# Fitting an antibody to a strand-rich face of a YmaF family protein

The target is a YmaF family protein from Bacillota; the sequence shown may be only one domain of it. The binder is an antibody Fv, with one heavy and one light variable domain. Its contacts come mainly from the complementarity-determining regions (CDRs), the loops H1 to H3 and L1 to L3.

Target sequence: MYTKVKSDPAHNHGSVTHTSCEQGHVHQCLDVTGPAVPTSGGSHSHHSEGWVLYEDGHSHYYKAISGPALPINNNYHVHNWDFYTTMDAGHRHRISGPDMPAYGV

Starting antibody, heavy and light chains: VH: EVQLVESGGGLVQPGGSLRLSCAASGFTFSNSFIHWVRQAPGKGLEWVASIYPGYGPTSYADSVKGRFTISADTSKNTAYLQMNSLRAEDTAVYYCAREDFDQLLGDHKNALDYWGQGTLVTVSS VL: DIQMTQSPSSLSASVGDRVTITCRASQSVRRNFLAWYQQKPGKAPKLLIYSASNLQSGVPSRFSGSRSGTDFTLTISSLQPEDFATYYCQQYLSFSVFTFGQGTKVELK

This is the structural model for those sequences.
């Protein structure tokens, strides 16, 4: 028996992270997700698109969708991400882990 | 090998409801977006809605928001379009189409690479 | 609020002709995210070109796509009998939200 998550106010999540290390470097990734999008399981997820910071003369584009909301405490939650960037300069990077907490379910 | 088969079209009166189905095979259903695109008789293509069945997020064209609901059942590899409060301007052939989206591959076409053959919805009194 | 304007709306051509169809975006298109489709009467659309210039697998090499600014062009280098159809461009707006041009019908002269 599944309990649906209550509707939250409009929100998004910030993220300050870095990519996997490939070919001897990482890229920093500064991101703000799109707004919450309802999922069929009664939770929500977020979309994100953007560019990692330039490093070693190049950058990578990403387009990704988060997992569902993971409650932590005091009505805050995070979402997990796991995706690869575009192939540029002969390689790509993986970005994974939680975003910054946001208030709500 | 990739196949999308629409069903559930038919004649319905204004204000009525209809549910379309899109049965998918030959690809990993949860690693794609499924789209509905419609085409009114003699007219061009109009994007309607999309769903990512893996996590379930949805998007809708403004023309159908609040009236149409897209959903998916991953156990049946099937997407659905529930159409309520139908209007004459909703008369169209409804296609389902695939956008390949595996985020562990990183590069995306941002295009609809496979389409079903469509199902006709006619809304008239 | 991005719109795609295709031109011409129709054209007549002979087998062997070079055919050019243009799709203009009202605003800048992100990363060449524009696709071209072919549709024959009574059939579903078929993807020809994605990302402005990449040929979809199984599509003949006589089809090509290019970009200049906000103008995107589909070219058929030597028109064949099976190429008489309606062609649509499609823009990726964001996260699987798409919009289509109004179409260009290519007819036998």
């Amino acid at each position: 028996m599944y309990t649906k998550v209550k509707s939250d106010p409009a929100h998004n999540h910030g993220s300050v992270t870095h990519t996997s290390c490939e070919q001897g470097h990482v890229h920093q990734c500064l991101d703000v997700t799109g707004p919450a999008v309802p999922t069929s399981g009664g939770s929500h997820s977020h979309h994100s698109e953007g560019w990692v910071l330039y490093e070693d003369g190049h950058s990578h584009y990403y387009k990704a969708i988060s997992g569902p909301a993971l409650p932590i405490n005091n009505n805050y939650h995070v979402h997990n991400w796991d995706f690869y960037t575009t192939m540029d300069a002969g390689h790509r990077h993986r970005i994974s882990g939680p975003d910054m907490p946001a208030y709500g379910v | 090998e990739v196949q999308l088969v629409e069903s559930g079209g038919g004649l319905v009166q204004p204000g009525g409801s209809l549910r379309l189905s899109c049965a998918a095979s030959g690809f990993t259903f949860s690693n794609s977006f499924i789209h509905w695109v419609r085409q009114a008789p003699g007219k061009g293509l109009e994007w309607v809605a999309s769903i990512y069945p893996g996590y379930g997020p949805t998007s809708y064209a403004d023309s159908v928001k609040g009236r149409f609901t897209i959903s998916a059942d991953t156990s049946k590899n099937t997407a659905y379009l529930q159409m309520n409060s139908l209007r004459a301007e909703d008369t169209a052939v409804y296609y389902c189409a695939r956008e390949d989206f595996d985020q562990l591959l990183g590069d995306h076409k941002n295009a609809l690479d496979y389409w079903g053959q469509g199902t006709l919805v006619t809304v008239s009194s | 609020d991005i719109q795609m304007t295709q031109s011409p709306s129709s054209l007549s051509a002979s087998v062997g002709d070079r055919v050019t169809i243009t799709c203009r975006a009202s605003q800048s298109v992100r990363r060449n995210f524009l696709a071209w489709y072919q549709q024959k009467p009574g059939k579903a659309p078929k993807l020809l070109i994605y990302s402005a210039s990449n040929l979809q697998s199984g599509v003949p090499s006589r089809f090509s796509g290019s970009r200049s600014g906000t103008d995107f062009t589909l070219t058929i280098s030597s028109l064949q009998p099976e190429d008489f159809a309606t062609y649509y461009c499609q823009q990726y707006l964001s996260f699987s939200v798409f919009t289509f041009g109004q179409g260009t019908k290519v007819e036998l002269k």

Residues are numbered sequentially along each chain as shown, not by an antibody scheme. Binder residues are always called heavy or light; all others belong to the target.

This site poses a mixed chemical problem. Target Val37, Ile65, Trp51, Tyr61 and Phe83 offer greasy or aromatic surface, while Glu49 and Lys63 carry opposite charges close by. Exposed backbone also asks for hydrogen bonds. In the starting model, heavy Phe101 and light Phe95 cover nonpolar surface, heavy Glu99 pairs with Lys63, and light Arg30 pairs with Glu49. A useful mutation must add something without breaking this arrangement.

Structures and binding changes alike are computed, not measured: each mutant is judged by how well a model expects it to engage the target. The first template is the starting antibody, and a mutant replaces it only when predicted to bind better.

## 1. Heavy Leu105 to Tyr with light Tyr92 to Trp

Taken together, heavy Leu105 to Tyr and light Tyr92 to Trp appear, by prediction, to disfavor binding. The template stays. In CDR-H3, the backbone of heavy Leu105 hydrogen-bonds to target Arg92; Tyr105 has no lasting contact. In CDR-L3, light Tyr92 hydrogen-bonds to Glu49 and lies against Glu49 and Lys63, whereas Trp92 only grazes Lys63. Heavy Asp107 and His108 also lose contacts. The likely cost is lost polar contact that the larger rings do not replace.

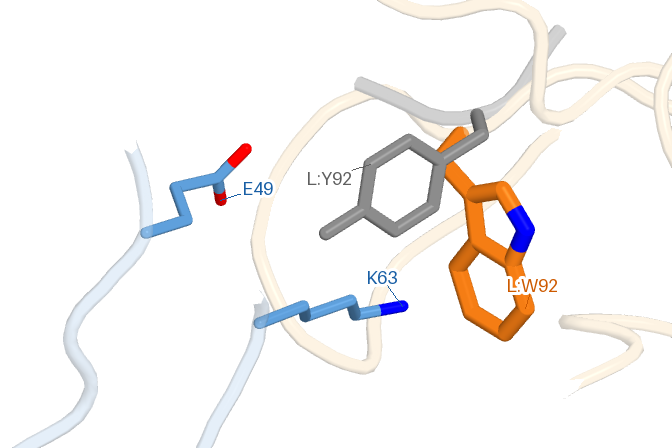
Light Tyr92 to Trp beside target Glu49 and Lys63, with the old side chain gray, the new one orange and target residues blue. Each close-up shows one of several predicted models, with close polar atoms joined by dashes; the discussion ignores those that don't recur across predictions.

## 2. Heavy Leu105 to His with light Phe33 to Leu

Heavy Leu105 to His and light Phe33 to Leu are together predicted to be strongly unfavorable for binding. The template is unchanged. Heavy Leu105 offers its backbone bond to Arg92, and light Phe33, in CDR-L1, stacks its bulk against target Tyr61. The mutant cannot be placed with confidence, so its new contacts are unknown. Leucine is nonpolar but not aromatic, which may suit Tyr61 less well; the pair does not show which mutation matters more.

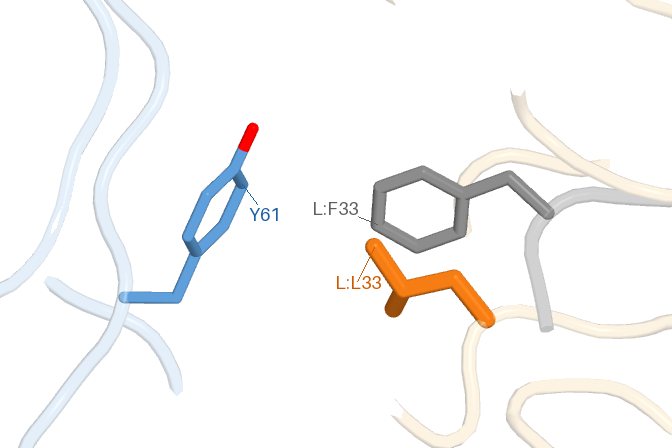
Light Phe33 to Leu near target Tyr61.

## 3. Heavy Gly56 to Asn with light Phe33 to Pro

Next to the template, the mutant with heavy Gly56 to Asn and light Phe33 to Pro is predicted to bind the target worse. It is set aside. Heavy Gly56, in CDR-H2, just brushes Pro38; Asn56 forms a backbone-to-backbone hydrogen bond with Ser40. Light Pro33, however, loses Phe33's contact with Tyr61. Light Phe95 reaches Gly34 and Pro35 but gives up its backbone bond to Glu49. The new contacts seemingly do not repay the losses, among them the aromatic one at Tyr61.

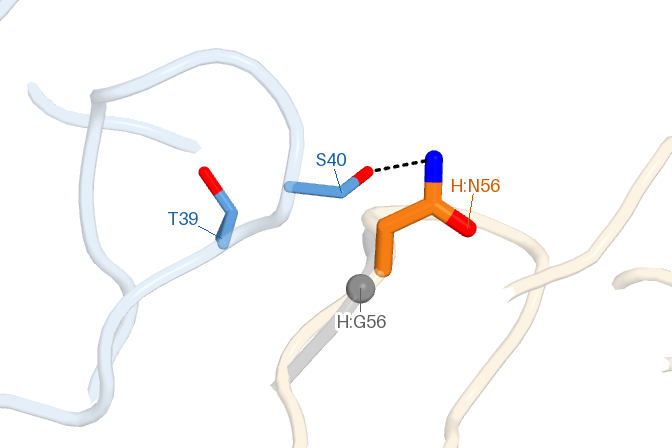
Heavy Gly56 to Asn near target Thr39 and Ser40.

## 4. Heavy Gly106 to Leu with light Arg30 to Gly

Heavy Gly106 to Leu and light Arg30 to Gly appear, by prediction, to disfavor binding strongly as a pair. The template carries on. Heavy Gly106 sits in CDR-H3, lightly touching Tyr84, Thr85, Thr86 and Arg92. Light Arg30, in CDR-L1, forms a salt bridge with Glu49. No reliable pose emerges for the mutant, but glycine has no charge with which to keep that bridge, a plausible part of the loss. Leucine's share remains unresolved.

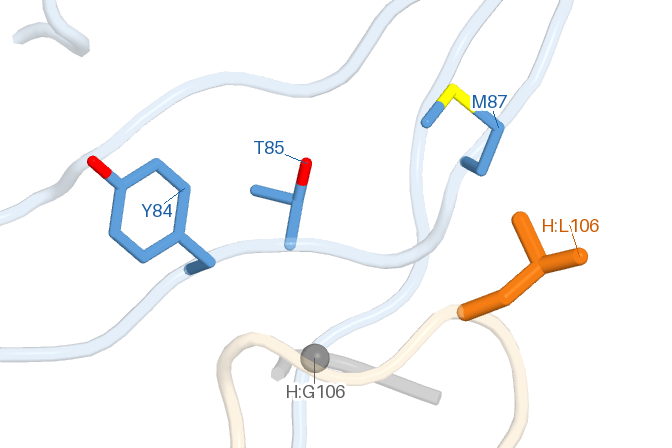
Heavy Gly106 to Leu, with the mutant laid onto the template's pose, near target Tyr84, Thr85 and Met87.

## 5. Heavy Leu104 to Asn with light Tyr92 to Phe

Heavy Leu104 to Asn and light Tyr92 to Phe are together predicted to be unfavorable for binding. The template remains. Heavy Leu104, in CDR-H3, rests against Asp82 and Tyr84; Asn104 sits against Phe83 instead. Light Tyr92 leaves Glu49 and Lys63, and Phe92 lands near Pro38, Thr39 and Ser40. The whole binder adopts a different pose, so these are not simple local swaps. Phenylalanine lacks the hydroxyl of tyrosine, which may weaken the hold on the charged pair.

## 6. Heavy Phe101 to Asp with light Phe95 to Asn

Next to the template, the mutant with heavy Phe101 to Asp and light Phe95 to Asn is predicted to bind the target far worse. It is not carried forward. Heavy Phe101, in CDR-H3, covers Lys63 and Ile65. Light Phe95, in CDR-L3, spans His47, Ser48, Glu49, Lys63 and Ala64, with a backbone bond to Glu49. The mutant has no dependable placement. Replacing two large nonpolar rings with small polar side chains probably strips away much of the greasy contact.

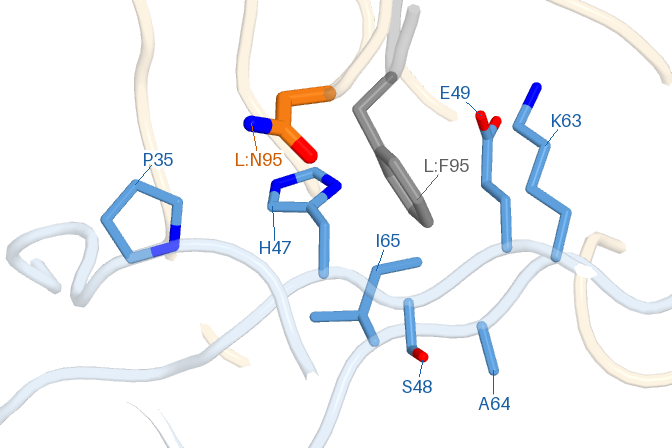
Light Phe95 to Asn near target Pro35, His47, Ser48, Glu49, Lys63, Ala64 and Ile65.

## 7. Heavy Phe101 to Leu with heavy Gln103 to Ile

Heavy Phe101 to Leu and heavy Gln103 to Ile appear, by prediction, to disfavor binding together. The template holds. Leu101 keeps contact with Lys63 but loses Ile65. Gln103, also in CDR-H3, touches Ala64 and Phe83, and its side chain hydrogen-bonds to the backbone of Ile65. Ile103 retains Phe83 and the backbone pairing with Tyr84, but not the side-chain bond. Isoleucine's nonpolar side chain cannot replace that bond, a likely contributor.

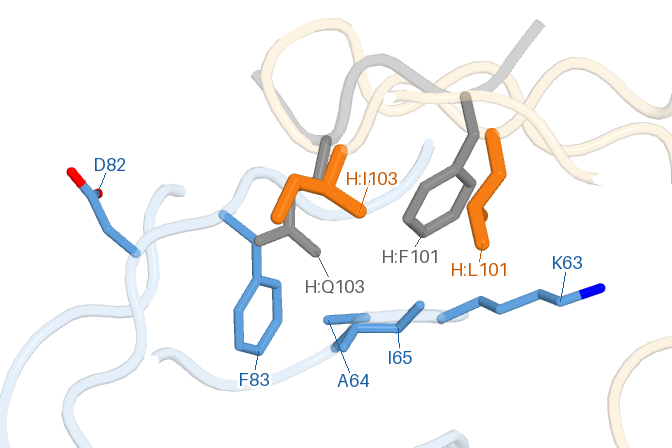
Heavy Phe101 to Leu and heavy Gln103 to Ile near target Lys63, Ala64, Ile65, Asp82 and Phe83.

## 8. Heavy Gln103 to Leu with heavy Asp107 to Gly

Heavy Gln103 to Leu and heavy Asp107 to Gly are together predicted to be unfavorable for binding. The same template continues. Leu103 preserves contact with Ala64 and Phe83 and the backbone pairing with Tyr84; what vanishes is the side-chain bond to the backbone of Ile65. Asp107 touches Thr86 and bonds to the backbone of Met87, while Gly107 does neither. A new bond from heavy His108 to the backbone of Lys63 does not appear to compensate for the lost polar contacts.

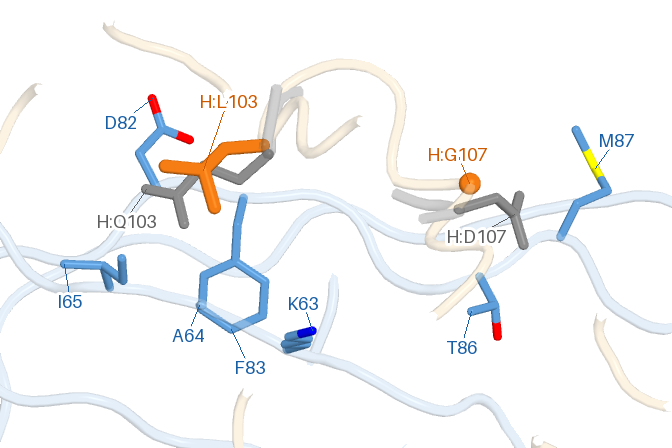
Heavy Gln103 to Leu and heavy Asp107 to Gly near target Lys63, Ala64, Ile65, Asp82, Phe83, Thr86 and Met87.

## 9. Heavy Thr58 to Arg with light Tyr92 to Phe

Next to the template, the mutant with heavy Thr58 to Arg and light Tyr92 to Phe is predicted to bind the target far worse. It goes no further. Heavy Thr58, in CDR-H2, makes only light contact with Val37. Light Phe92 again lacks the hydroxyl that tyrosine brings to Glu49. With no trustworthy pose for the mutant, neither this loss nor the long, charged Arg58 can be singled out as the cause.

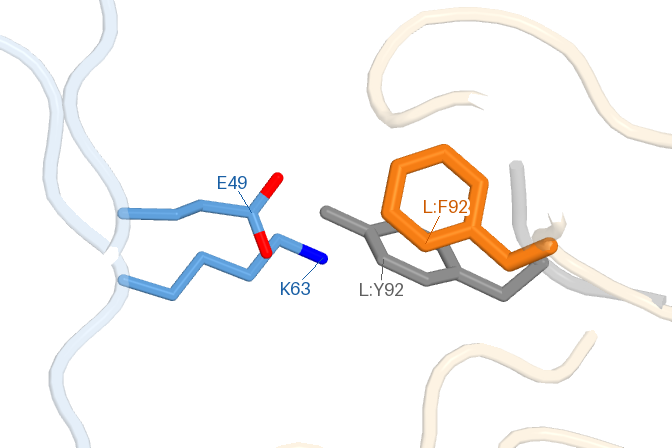
Light Tyr92 to Phe, with the mutant laid onto the template's pose, near target Glu49 and Lys63.

## 10. Heavy Gly56 to Gln with heavy Phe101 to Asp

Heavy Gly56 to Gln and heavy Phe101 to Asp appear, by prediction, to disfavor binding strongly in combination. The template is kept. Gly56 contributes little beyond a light touch on Pro38, whereas Phe101 covers Lys63 and Ile65. The mutant's position is too uncertain to read. Aspartate could in principle attract Lys63, but it is too small and polar to replace the ring over Ile65, which may explain part of the drop.

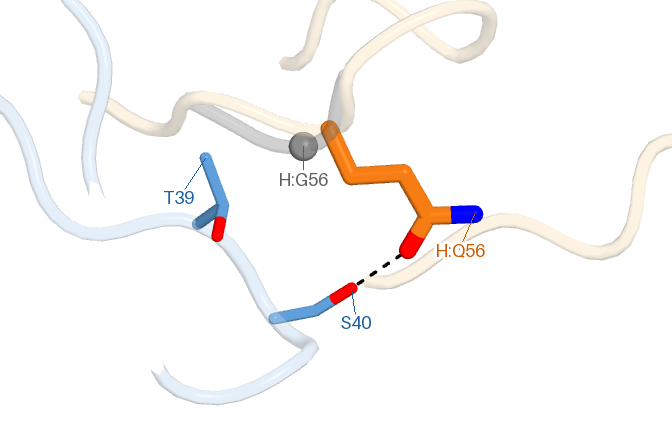
Heavy Gly56 to Gln near target Thr39 and Ser40.

## 11. Heavy Thr58 to Asn with light Tyr92 to Phe

Heavy Thr58 to Asn and light Tyr92 to Phe are together predicted to be strongly unfavorable for binding. The template is retained. Asn58 is neutral and much shorter than arginine, yet the model is again unsure where the mutant sits. Thr58 starts with only a faint contact to Val37, so the contacts do not explain so large a drop. Removing the hydroxyl of light Tyr92 may contribute.

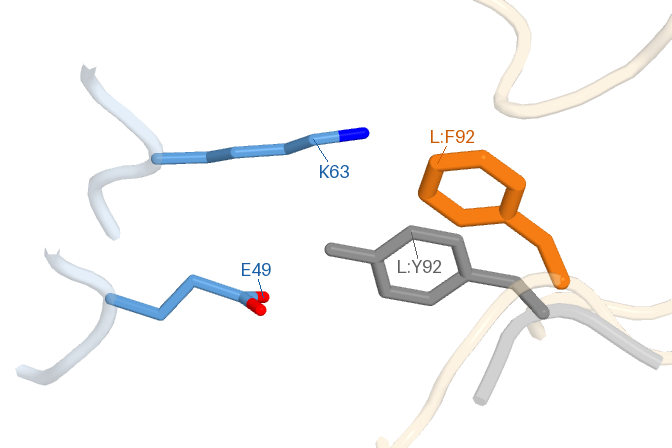
Light Tyr92 to Phe, paired here with heavy Thr58 to Asn and laid onto the template's pose, near target Glu49 and Lys63.

## 12. Heavy Gln103 to Thr with light Tyr92 to Ser

Next to the template, the mutant with heavy Gln103 to Thr and light Tyr92 to Ser is predicted to bind the target worse. It is dropped. Thr103 bonds to the backbone of Asp82 rather than Ile65, keeping Phe83 but losing Ala64. Light Ser92 has a hydroxyl but no ring, and scarcely meets Lys63. Heavy Glu99 also loses its salt bridge with Lys63. Side chains too short to hold the old contacts are a reasonable inference.

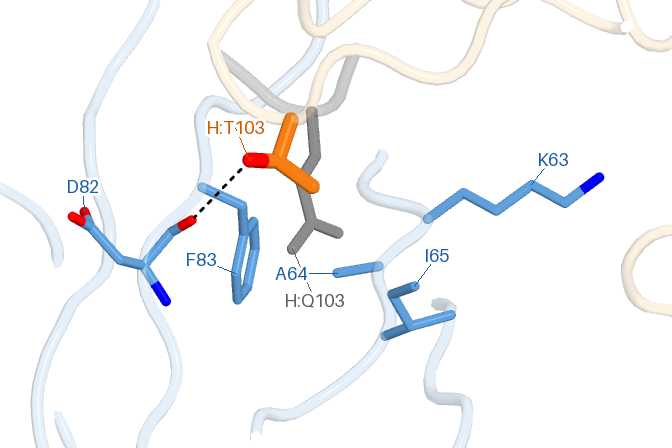
Heavy Gln103 to Thr near target Lys63, Ala64, Ile65, Asp82 and Phe83.

## 13. Heavy His108 to Phe with light Ser94 to Arg

Heavy His108 to Phe and light Ser94 to Arg appear, by prediction, to favor binding together. This mutant becomes the template. In CDR-H3, His108 touches Lys63; Phe108 covers Tyr61, Lys63 and Thr86. In CDR-L3, Ser94 barely meets Glu49, while Arg94 lies against it and its side chain bonds to its backbone. Heavy Asp107 loses its contacts with Thr86 and Met87, so those seem dispensable here. Added aromatic surface and a positive charge near Glu49 plausibly help, though their shares are unknown.

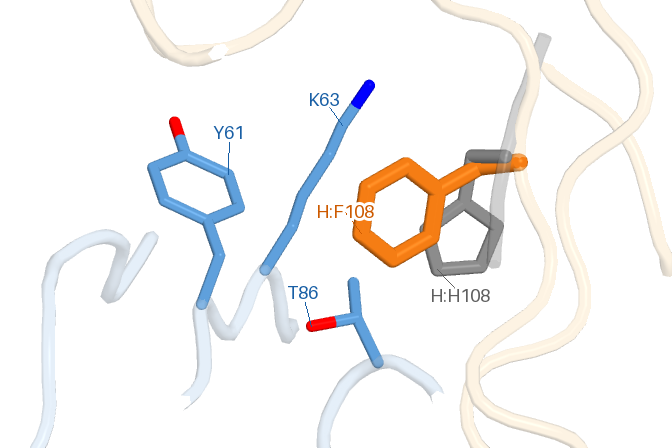
Heavy His108 to Phe near target Tyr61, Lys63 and Thr86.

## 14. Heavy Tyr55 to Leu with heavy Phe101 to Glu

Heavy Tyr55 to Leu and heavy Phe101 to Glu are together predicted to be strongly unfavorable for binding. The template from mutant 13 stays. In CDR-H2, Tyr55 rests on Thr39, and Leu55 only skims Thr39 and Pro68. Glu101 finds no stable partner despite the nearby positive Lys63. Heavy Gln103 also loses Ala64 and its side-chain bonds to the backbones of Ile65 and Asp82. Losing a nonpolar ring at 101 likely matters.

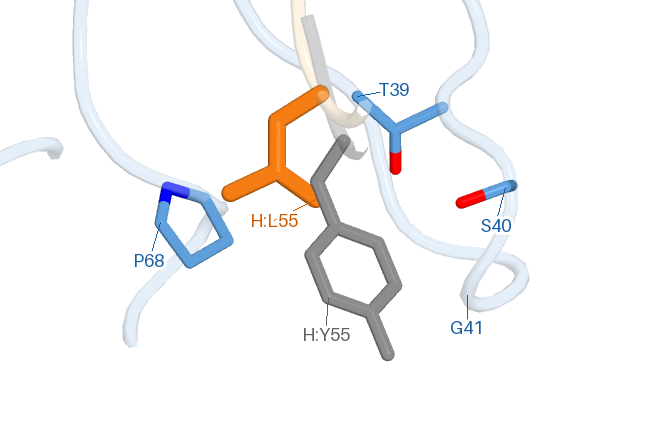
Heavy Tyr55 to Leu near target Thr39, Ser40, Gly41 and Pro68.

## 15. Heavy Asn110 to Phe with light Phe33 to His

Next to the template, the mutant with heavy Asn110 to Phe and light Phe33 to His is predicted to bind the target better. It becomes the new template. Heavy Asn110, in CDR-H3, hydrogen-bonds to Lys63; Phe110 trades that for contact with Tyr61 and Thr86. Phe108 gives up those same two residues. Light His33 keeps an aromatic ring against Tyr61, and light Arg31 gains a bond to the backbone of Met87. More aromatic contact around Tyr61 is a plausible benefit, but the pair cannot be divided.

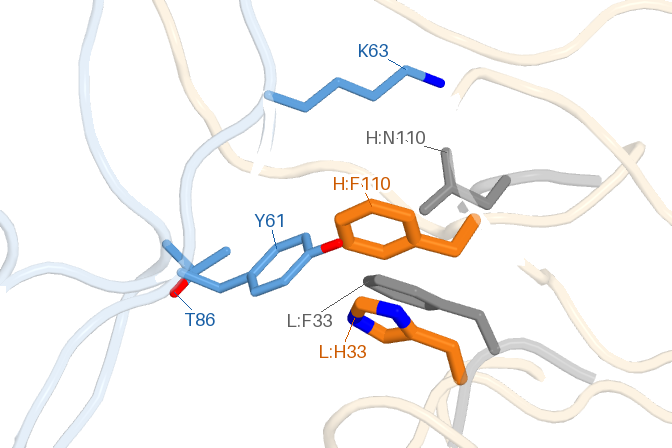
Heavy Asn110 to Phe and light Phe33 to His near target Tyr61, Lys63 and Thr86.

## 16. Heavy Pro57 to Phe with heavy Leu104 to Tyr

Heavy Pro57 to Phe and heavy Leu104 to Tyr appear, by prediction, to be binding-neutral as a pair. The template is not replaced. In CDR-H2, Pro57 touches Val37 and Ile65; Phe57 keeps Val37 but exchanges Ile65 for His47. Tyr104 still rests on Asp82, as Leu104 does. Light Arg31 loses Tyr61. Gains and losses seem roughly to cancel.

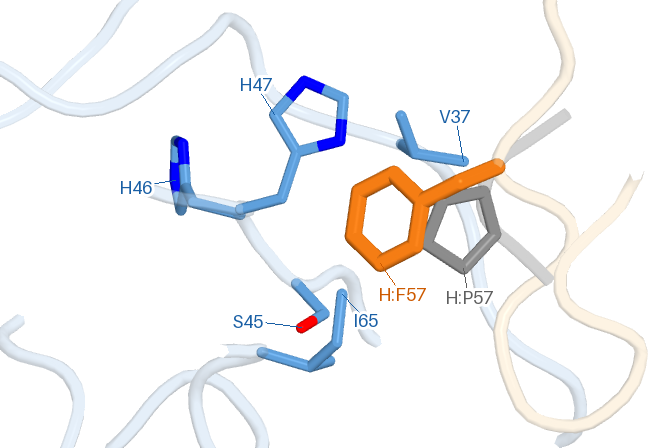
Heavy Pro57 to Phe near target Val37, Ser45, His46, His47 and Ile65.

## 17. Heavy Pro57 to Phe with heavy Leu105 to Arg

Heavy Pro57 to Phe and heavy Leu105 to Arg are together predicted to be neutral for binding. The template persists. Phe57 now meets only His47, while Arg105 keeps the bond to target Arg92. That bond comes from the binder's backbone, so it can survive a change of side chain. Contacts from heavy Phe33, heavy Phe108 and light Phe95 thin out, yet the contacts do not show what offsets this.

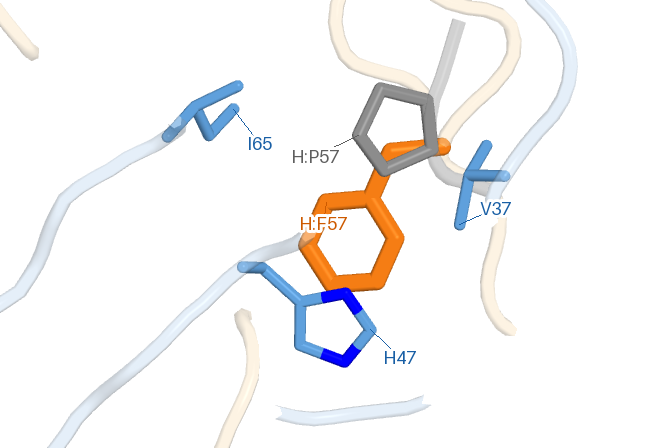
Heavy Pro57 to Phe, paired here with heavy Leu105 to Arg, near target Val37, His47 and Ile65.

## 18. Heavy Tyr52 to Glu with heavy Gly56 to Tyr

Next to the template, the mutant with heavy Tyr52 to Glu and heavy Gly56 to Tyr is predicted to bind the target worse. The template stands. In CDR-H2, Tyr52 covers Ile65; Glu52 hydrogen-bonds to His47 instead. Tyr56 gains contact with Pro38, but heavy Pro57 loses Ile65. A charged side chain is a poor substitute for an aromatic one over Ile65, which may outweigh both gains.

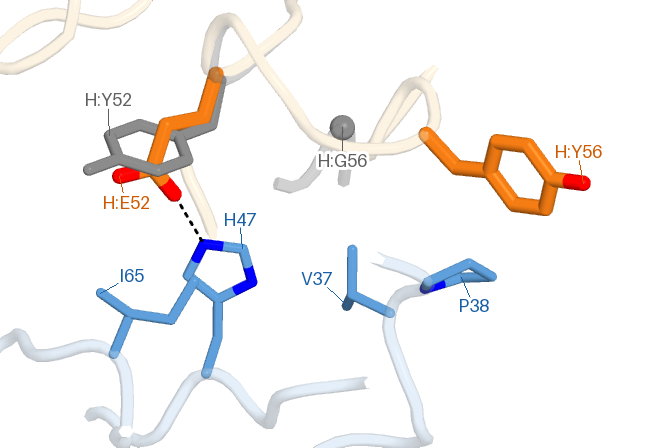
Heavy Gly56 to Tyr and heavy Tyr52 to Glu, with the old binder laid onto the new pose, near target Val37, Pro38, His47 and Ile65.

## The resulting antibody

The best design is the mutant from section 15. It carries heavy His108 to Phe, heavy Asn110 to Phe, light Ser94 to Arg and light Phe33 to His. It is predicted to bind far better than the starting antibody, with moderate confidence in the modelled interface.

Final antibody, heavy and light chains: VH: EVQLVESGGGLVQPGGSLRLSCAASGFTFSNSFIHWVRQAPGKGLEWVASIYPGYGPTSYADSVKGRFTISADTSKNTAYLQMNSLRAEDTAVYYCAREDFDQLLGDFKFALDYWGQGTLVTVSS VL: DIQMTQSPSSLSASVGDRVTITCRASQSVRRNHLAWYQQKPGKAPKLLIYSASNLQSGVPSRFSGSRSGTDFTLTISSLQPEDFATYYCQQYLRFSVFTFGQGTKVELK

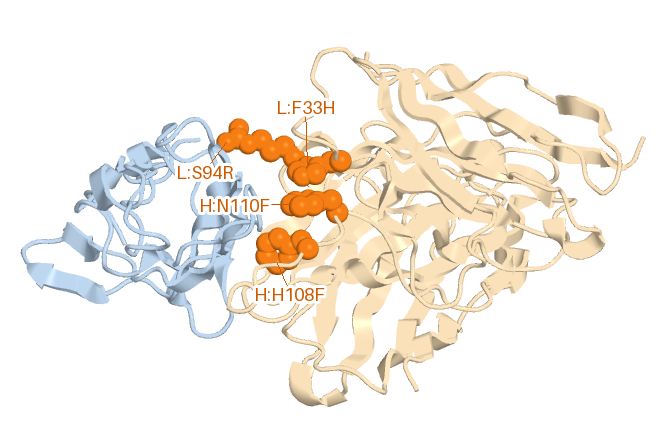
The whole final complex, with the target pale blue, the binder pale orange and the side chains that differ from the start shown as orange spheres.

## What this target wants from a binder

The predictions favor a nonpolar, aromatic core around Ile65, Lys63 and Tyr61. Heavy 101 is best left as Phe: Leu, Asp and Glu all appear in weaker mutants, though always with a partner. Heavy Tyr52 also covers Ile65, and its one tested replacement, Glu, falls in a weaker pair. Phe at heavy 108 and 110 belongs to the improved pairs. At light 33, Phe and His both place a ring against Tyr61, while the pairs containing Leu or Pro fare worse.

Around that core, the predictions favor precise polar contacts. Heavy 103 wants Gln, whose side chain reaches the backbones of Ile65 and Asp82 in the final model; Ile, Leu and Thr all occur in weaker pairs. Light 92 wants Tyr, combining a ring with a hydroxyl near Glu49 and Lys63; no pair with Trp, Phe or Ser improves on it. Heavy Glu99 suits Lys63, and light Arg94 suits Glu49.

Other positions call for more caution. Light Phe95 makes broad contact, and its replacement by Asn falls in a much weaker pair. Heavy 57 accepts Phe without predicted gain, and heavy 105 has an outcome that varies with side chain and partner. Substitutions at heavy 56 and 58 never help here, though their partners may be to blame. The main things to avoid are acids in place of the rings that cover Ile65, and greasy replacements for side chains that hold hydrogen bonds, unless, as may be the case at heavy 110, new aromatic contact repays the loss.